A minibinder against a hemerythrin domain-containing protein

A tyrosine, set among glutamates and histidines on a helical face, marked the binding site on this hemerythrin domain-containing protein from Pseudomonadota. The binder was a two-helix miniprotein of 68 residues. All structures and binding effects described here were computed rather than measured.

Target sequence: MSKKSPARKSKSAPRGSKAAPKAQEAIALLRADHKKVSDLFAAFETTRSDTKKKKLVDQICMELTVHAQIEEEIFYPAVKAALKDKELIPEATVEHATVKDLIAQVEGVEPNGEMYDAKIKVLSEYVKHHVKEEHNEMFPKAKATKLDMVELGRKMAERKAELLSEYPSDKNSKSRGTLSSFFNKA

Starting binder: QENEEEAAIYEKQLKFLLELIFEYRKKYIEAARNGGDPEEPRKIAKTIAVLIELYAEAYVKLQKAKAQ

Here is the predicted structure of the unmutated complex.
């Protein structure tokens, strides 16, 4: 008998609360991403270990890449249409290009001293500026629309989980040169 | 003294470079929005990349001056 089904997660809820039954609405999800990245930048500034620096930076790069992707695929198109916007969303999308370029310069790179730290500093300043513009203008305007923010947040959370599960882990590659073909598949 | 004066120079350079980066970001956004010559946004993007490198270099010098 007993095999009781393992559904016993019963008691605990377990998972990291991110799987809450109710989806976070879209802007709350984005603000949480912003806070997480801000906390990671702050941790970087107090870290001296190159091993820990690399882990923090690679996590920052992953979080920013996934965050920008769900905005560009889901949040920005919905908000642009709802506002009939010709300014805010195009501007934010262009700003993402600079962030992606900075990510490309530091992601997966071994910390090599002062220039590495300096590039992380400029990344943090650029991201801080971008986030401030979203919080102060885009998000209030998006909240004033008729968008179903809970449903939008659900789609974004699903896509975020998918992107995180597919995020390249190139340090785990085994040697051969096939790594780049895997990354092109997305 | 000398280290403090040197650090102050680099702090001013960093502030100026960050202002230029965001000024050129505005130019990039405007050029991309206008949809004109696609080379214009590329040239502005290259300028932003140079300013970012200059910022990084000045930041390194600031950190060295503060560590002395």
């Amino acid at each position: 008998m007993s095999k009781k089904s393992p559904a016993r997660k019963s008691k605990s809820a377990p998972r990291g609360s991110k799987a809450a039954p109710k989806a976070q609405e879209a802007i709350a999800l984005l603000r949480a991403d912003h806070k997480k990245v801000s906390d990671l930048f702050a941790a970087f500034e107090t870290t001296r270990s190159d091993t820990k620096k690399k882990k923090l930076v690679d996590q920052i790069c992953m979080e920013l890449t996934v965050h920008a992707q769900i905005e560009e695929e889901i949040f920005y198109p919905a908000v642009k249409a709802a506002l009939k916007d010709k300014e805010l969303i195009p501007e934010a999308t262009v700003e993402h290009a600079t962030v992606k370029d900075l990510i490309a310069q530091v992601e997966g790179v071994e910390p090599n001293g002062e220039m590495y730290d300096a590039k992380i500093k400029v990344l943090s300043e650029y991201v801080k500026h971008h986030v401030k513009e979203e919080h102060n203008e885009m998000f209030p305007k998006a909240k004033a629309t008729k968008l179903d923010m809970v449903e939008l947040g659900r789609k974004m959370a699903e896509r975020k989980a998918e992107l995180l599960s597919e995020y390249p882990s190139d340090k785990n590659s085994k040697s051969r040169g096939t790594l780049s073909s895997f990354f092109n598949k997305a | 003294q000398e280290n403090e004066e040197e650090a102050a120079i680099y702090e001013k350079q960093l502030k100026f470079l960050l202002e230029l980066i965001f000024e050129y970001r505005k130019k990039y956004i405007e050029a991309a929005r206008n949809g004109g010559d696609p080379e214009e946004p590329r040239k502005i993007a290259k300028t932003i990349a140079v300013l970012i490198e200059l910022y990084a270099e000045a930041y390194v010098k600031l950190q060295k001056a503060k560590a002395q």

That tyrosine was Y126. From the binder's first helix, F22 lay against target Y126 and H129, L18 met E125, R25 formed salt bridges with E95 and E133, and Y28 and I29 covered V94. The second helix rested on target M115, A118 and V122, with binder E53 and K64 paired to target K119 and E114. Each variant was compared with the parent, the best design so far, and its edits were carried forward only if it replaced that parent.

F22I+I29V+A56V on the binder sent predicted binding sharply down. In the parent, F22 had lain on target Y126 and H129, I29 on E91 and V94, and A56 on M115 and A118. The variant could not be placed reliably, so the loss of a ring, the shortening and the added branch could not be told apart as causes.

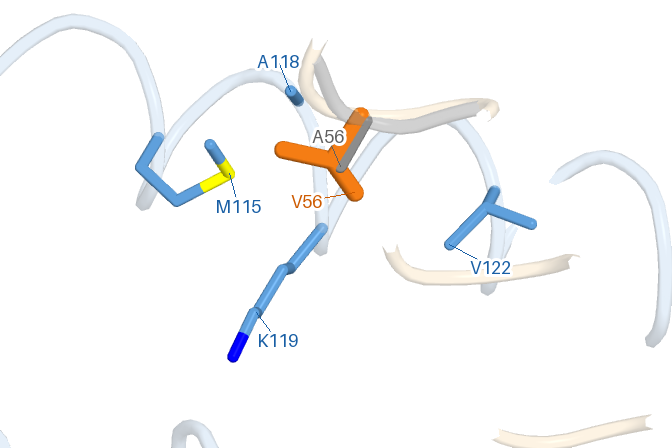
Binder edit A56V near target M115, A118, K119 and V122, overlaid on the parent's pose, with the old side chain gray, the new one orange and target residues blue. These views use one predicted model apiece and draw its polar contacts as dashes; some don't hold up in repeat predictions, and the text doesn't count them.

The F22L+Y28W+R33V variant probably bound much worse. It too lacked a credible pose. Binder R33 had only grazed target K86 and E87, which made the ring changes likelier suspects, at F22 beside target Y126 and at Y28 over V94.

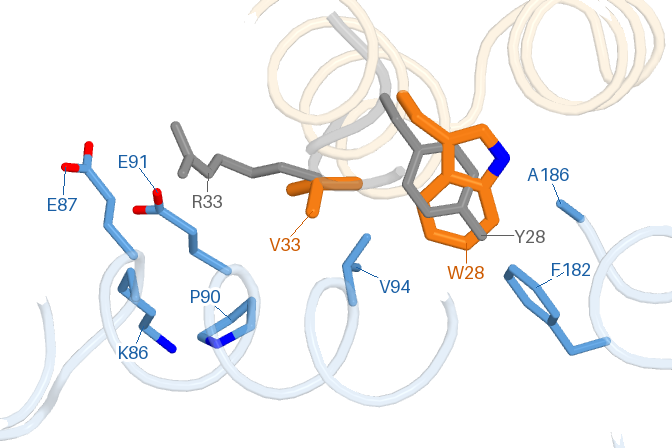
Binder edits Y28W and R33V with target K86, E87, P90, E91 and V94.

With R25D+P38I+V60I, binding was expected to increase greatly, and this variant became the parent. Binder D25 gave up arginine's salt bridges and sat near the like charge of target E95, but it touched V94 and hydrogen-bonded to Y126. I60 added target A118 to valine's contacts with E114 and M115, while position 38 stayed clear of the target. Binder K26 now reached E91, I29 reached P90, and R33 hydrogen-bonded to the K86 backbone. A shorter residue at 25 may have let the helix settle closer, although no edit was tested alone.

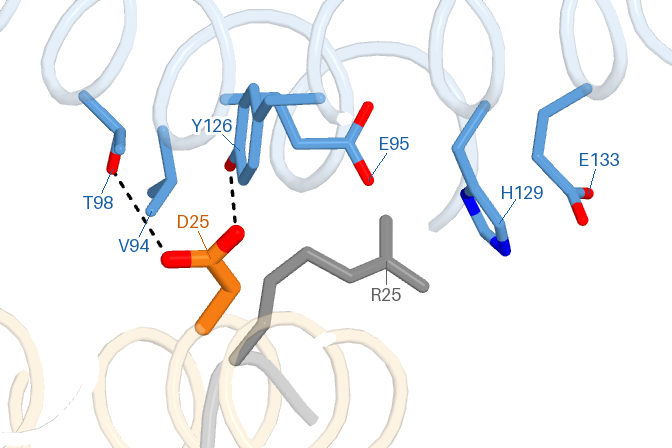
Binder edit R25D with target V94, E95, T98, Y126, H129 and E133.

Modeling suggested that, upon L18Q+F22E+E53R, the binder lost much of its affinity. No dependable pose emerged, but both new charges looked unsuitable. E22 replaced a ring that had touched acidic target E95, and R53 turned the salt-bridge partner of target K119 into a like charge.

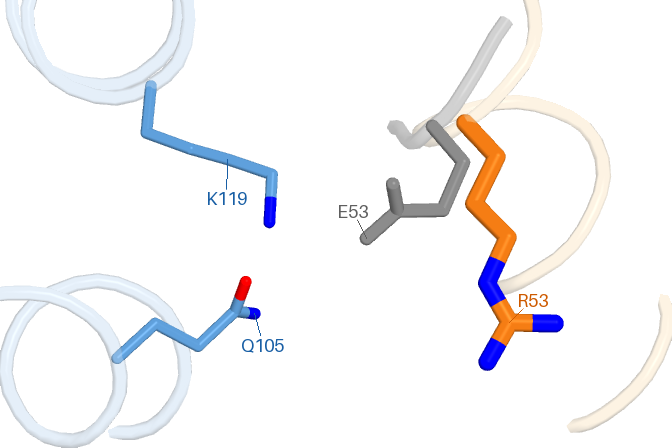
Binder edit E53R near target Q105 and K119, overlaid on the parent's pose.

The binder with L18Q+K64R was a far weaker predicted hit than the parent. R64 kept the salt bridge to target E114, whereas Q18 hydrogen-bonded to E125 where leucine had packed against it. Binder D25 also left target V94, and A56 left A118. An exposed hydrogen bond, competing with water, was perhaps a poor exchange for nonpolar contact.

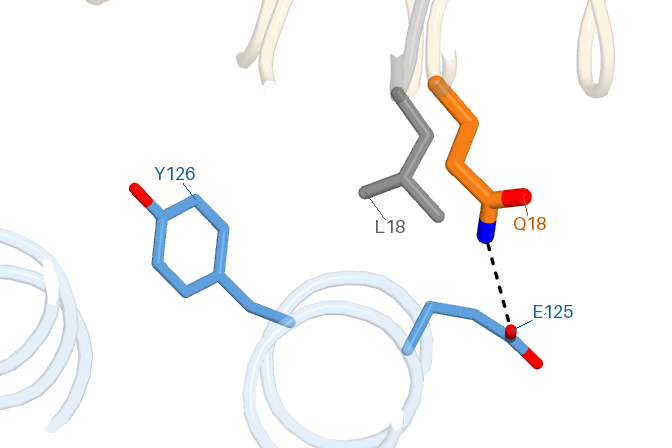
Binder edit L18Q with target E125 and Y126.

K26A+I29A+K64P seemed, in the models, to diminish affinity greatly. Binder A26 no longer reached target E91, A29 kept E91 but lost P90 and V94, and P64 forfeited the salt bridge to E114. Proline may also have distorted the second helix. A new contact between binder D25 and target Y126 evidently did not compensate.

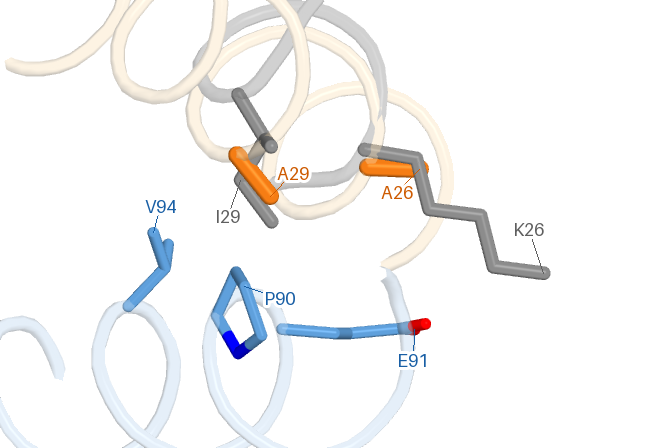
Binder edits I29A and K26A with target P90, E91 and V94.

K26F+Y59S brought predicted binding far down and left the pose uncertain. Binder K26 had lain against target E91, whose charge suited lysine better than phenylalanine. Y59 had covered target A118 and K121, a span that serine was presumably too short to match.

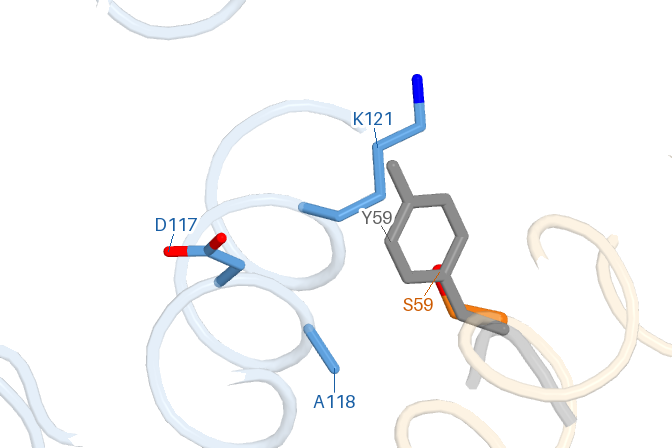
Binder edit Y59S with target D117, A118 and K121.

The L18M+A56L variant probably bound far less well. Binder M18 touched target E125 as leucine had. L56 extended alanine's contacts with A118 and K119 to M115 and V122, yet the salt bridge from binder E53 to target K119 disappeared. The larger residue may have wedged the helices apart, although methionine could have contributed.

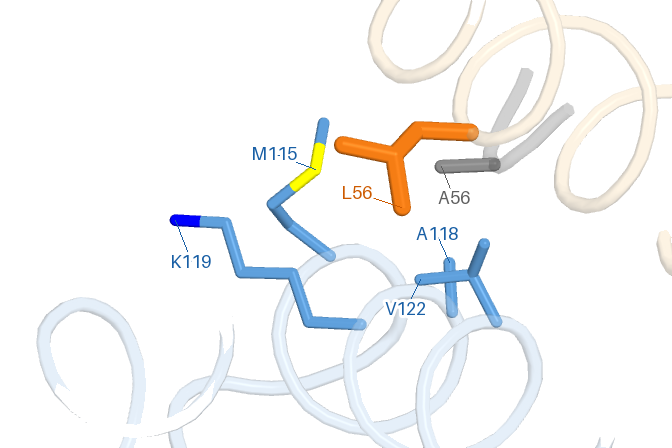
Binder edit A56L with target M115, A118, K119 and V122.

With F22S+R33V+I48Q, binding was expected to stay about level, and the parent was retained. Binder S22 lost the ring's contacts with target E95 and Y126 but stayed against H129 and hydrogen-bonded to it. V33 lost the bond to the K86 backbone, position 48 still only brushed T98, and binder I52 left V122. The contacts did not readily explain this tolerance, but a ring at 22 was apparently not essential.

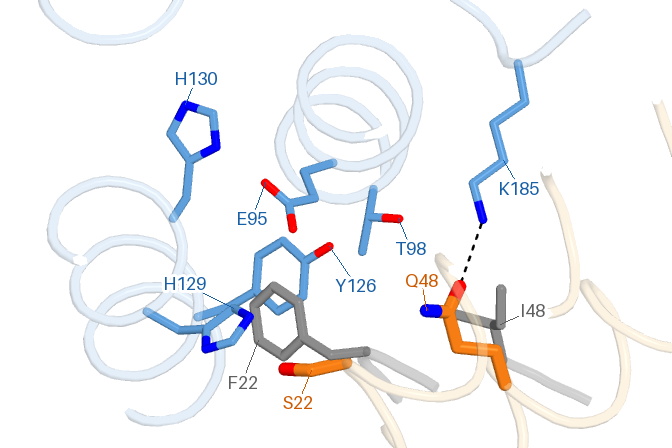
Binder edits F22S and I48Q with target E95, T98, Y126, H129 and H130.

Modeling suggested a large loss of affinity upon I29M+A56G+I60V. Binder M29 preserved the contacts with target P90, E91 and V94, but G56 scarcely reached the target, and V60 kept E114 while losing M115 and A118. Binder K26, I52 and E53 also parted from target E91, V122 and K119. Less side-chain bulk, together with glycine's flexibility, may have loosened the second helix.

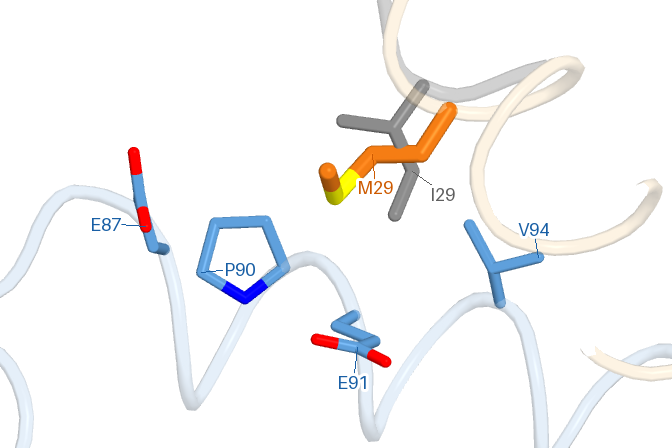
Binder edit I29M with target E87, P90, E91 and V94.

The binder with I29A+K64R was a stronger predicted hit and became the parent. A29 retained target E91 while releasing P90 and V94, R64 maintained the salt bridge to E114, and binder A56 slipped off A118. These contacts offered no clear reason for the gain. Both edits had appeared in much poorer variants, which now pointed to their companions, L18Q in one case and K26A or K64P in the other.

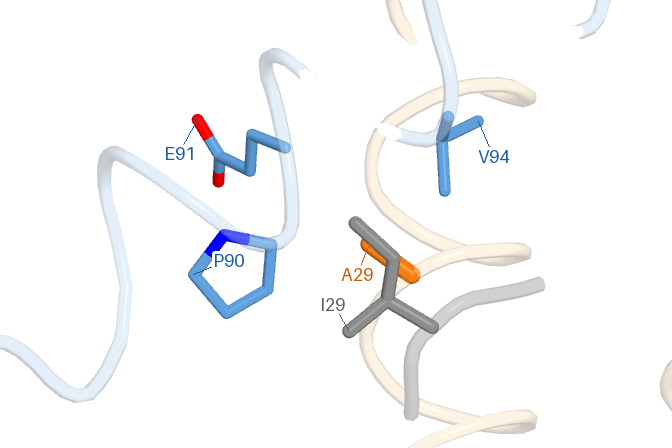
Binder edit I29A with target P90, E91 and V94.

R33G+E53Q+I60T seemed to diminish modeled affinity severely, and no trustworthy pose was found. G33 removed a side chain that had rested on target P90, Q53 neutralized the partner of K119, and T60 put a hydroxyl where isoleucine had met E114, M115 and A118. Any of these might have contributed.

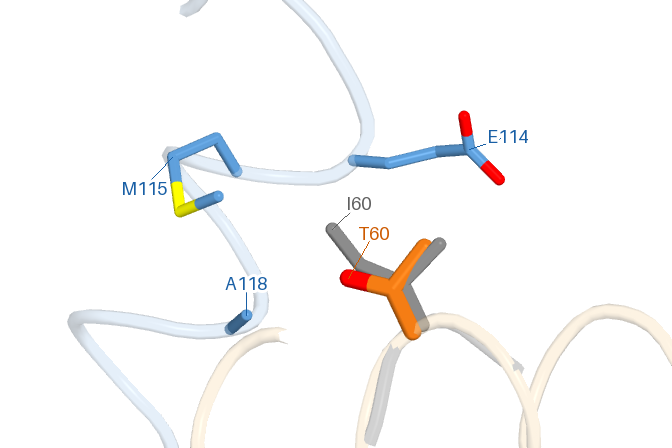
Binder edit I60T near target E114, M115 and A118, overlaid on the parent's pose.

D25P+I60V moved predicted binding down, though not drastically. Binder P25 touched target V94 and E95 without aspartate's charge conflict, but lost the hydrogen bond to Y126 and may have strained the helix. V60 fell short of target A118, and binder A56 left M115, while F22 gained E125. Valine at 60 had again accompanied a poorer result.

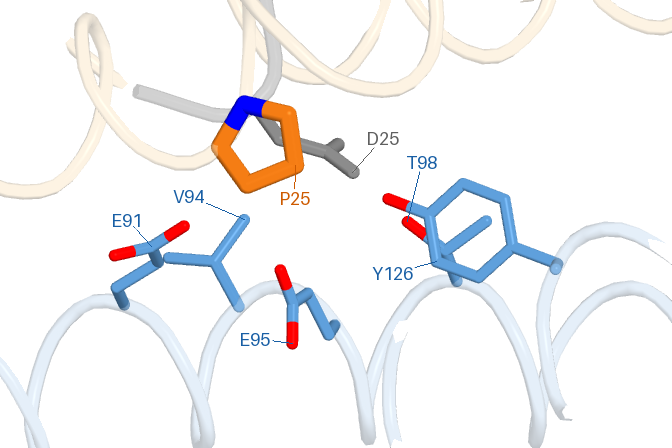
Binder edit D25P with target E91, V94, E95, T98 and Y126.

The E53G+Y55R+I60L variant probably bound much worse. Its placement was unreliable, leaving only inferences. G53 could not pair with target K119, R55 replaced a ring on V122 with a positive charge near K121, and L60 altered the shape presented to M115 and A118.

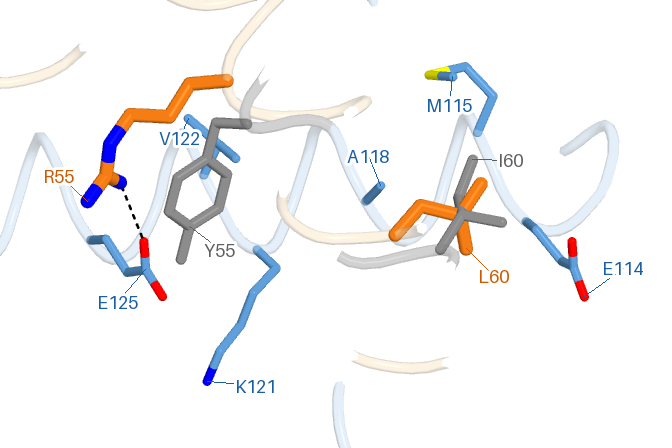
Binder edits I60L and Y55R with target E114, M115, A118, K121, V122 and E125.

With P41L+A45K+Y55W, binding was expected to increase, and the edits were kept. Binder Y55 had touched target V122, whereas W55 spread across K121, V122 and E125. Position 41 stayed away from the target, and K45 only skimmed V94, A97 and T98. Binder L18 gained Y126, F22 gained E95, and D25 hydrogen-bonded to T98 while its charge conflict with E95 eased. The broader ring was the most direct explanation, although removing a helical proline may also have helped.

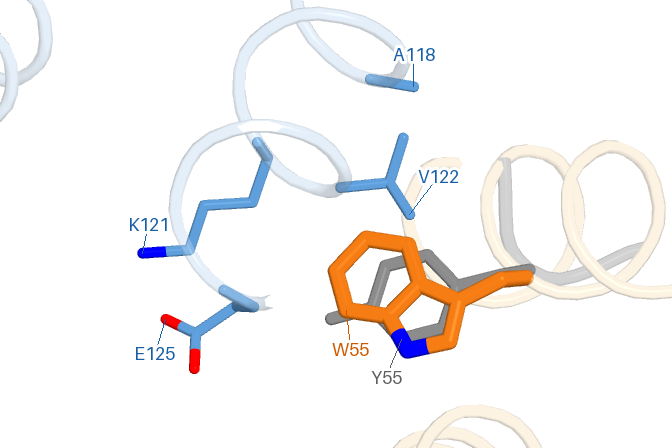
Binder edit Y55W with target A118, K121, V122 and E125.

This last variant was the best overall, with a confidently modeled interface and far better predicted binding than the start. It carried R25D+I29A+P38I+P41L+A45K+Y55W+V60I+K64R.

Final binder: QENEEEAAIYEKQLKFLLELIFEYDKKYAEAARNGGDIEELRKIKKTIAVLIELWAEAYIKLQRAKAQ

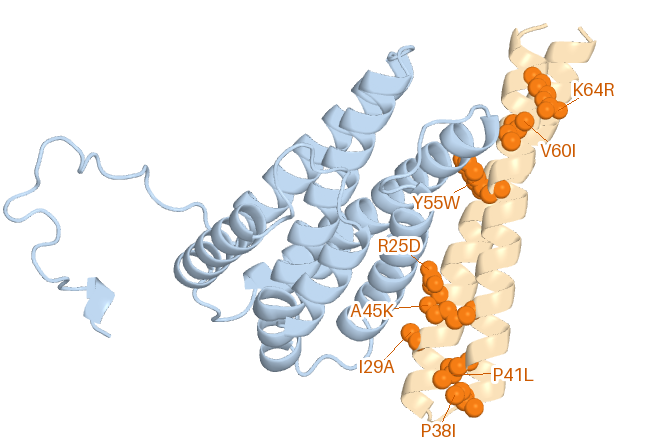
The final complex, with the target pale blue, the binder pale orange and side chains that differ from the start as orange spheres.

For this target, the predictions favored nonpolar cover around Y126, supplied by binder L18, I21 and F22, with a short hydrogen-bonding residue, D25, reaching target T98 and Y126. Serine at 22 was tolerated in one combination. Binder Y28 covered target V94, alanine sufficed at 29, and K26 suited target E91. On the second helix, the models favored broad rings at 55 and 59 over target A118, K121 and V122, alanine at 56, and isoleucine at 60 against M115. Complementary charges completed the interface, with binder E53 facing target K119 and a basic residue at 64 facing E114.

The predictions disfavored variants with glutamine at 18, residues larger or smaller than alanine at 56, loss of the acid at 53 or the rings at 55 and 59, and new prolines or glycines within the helices. Because the edits always came in groups, these preferences remained inferences.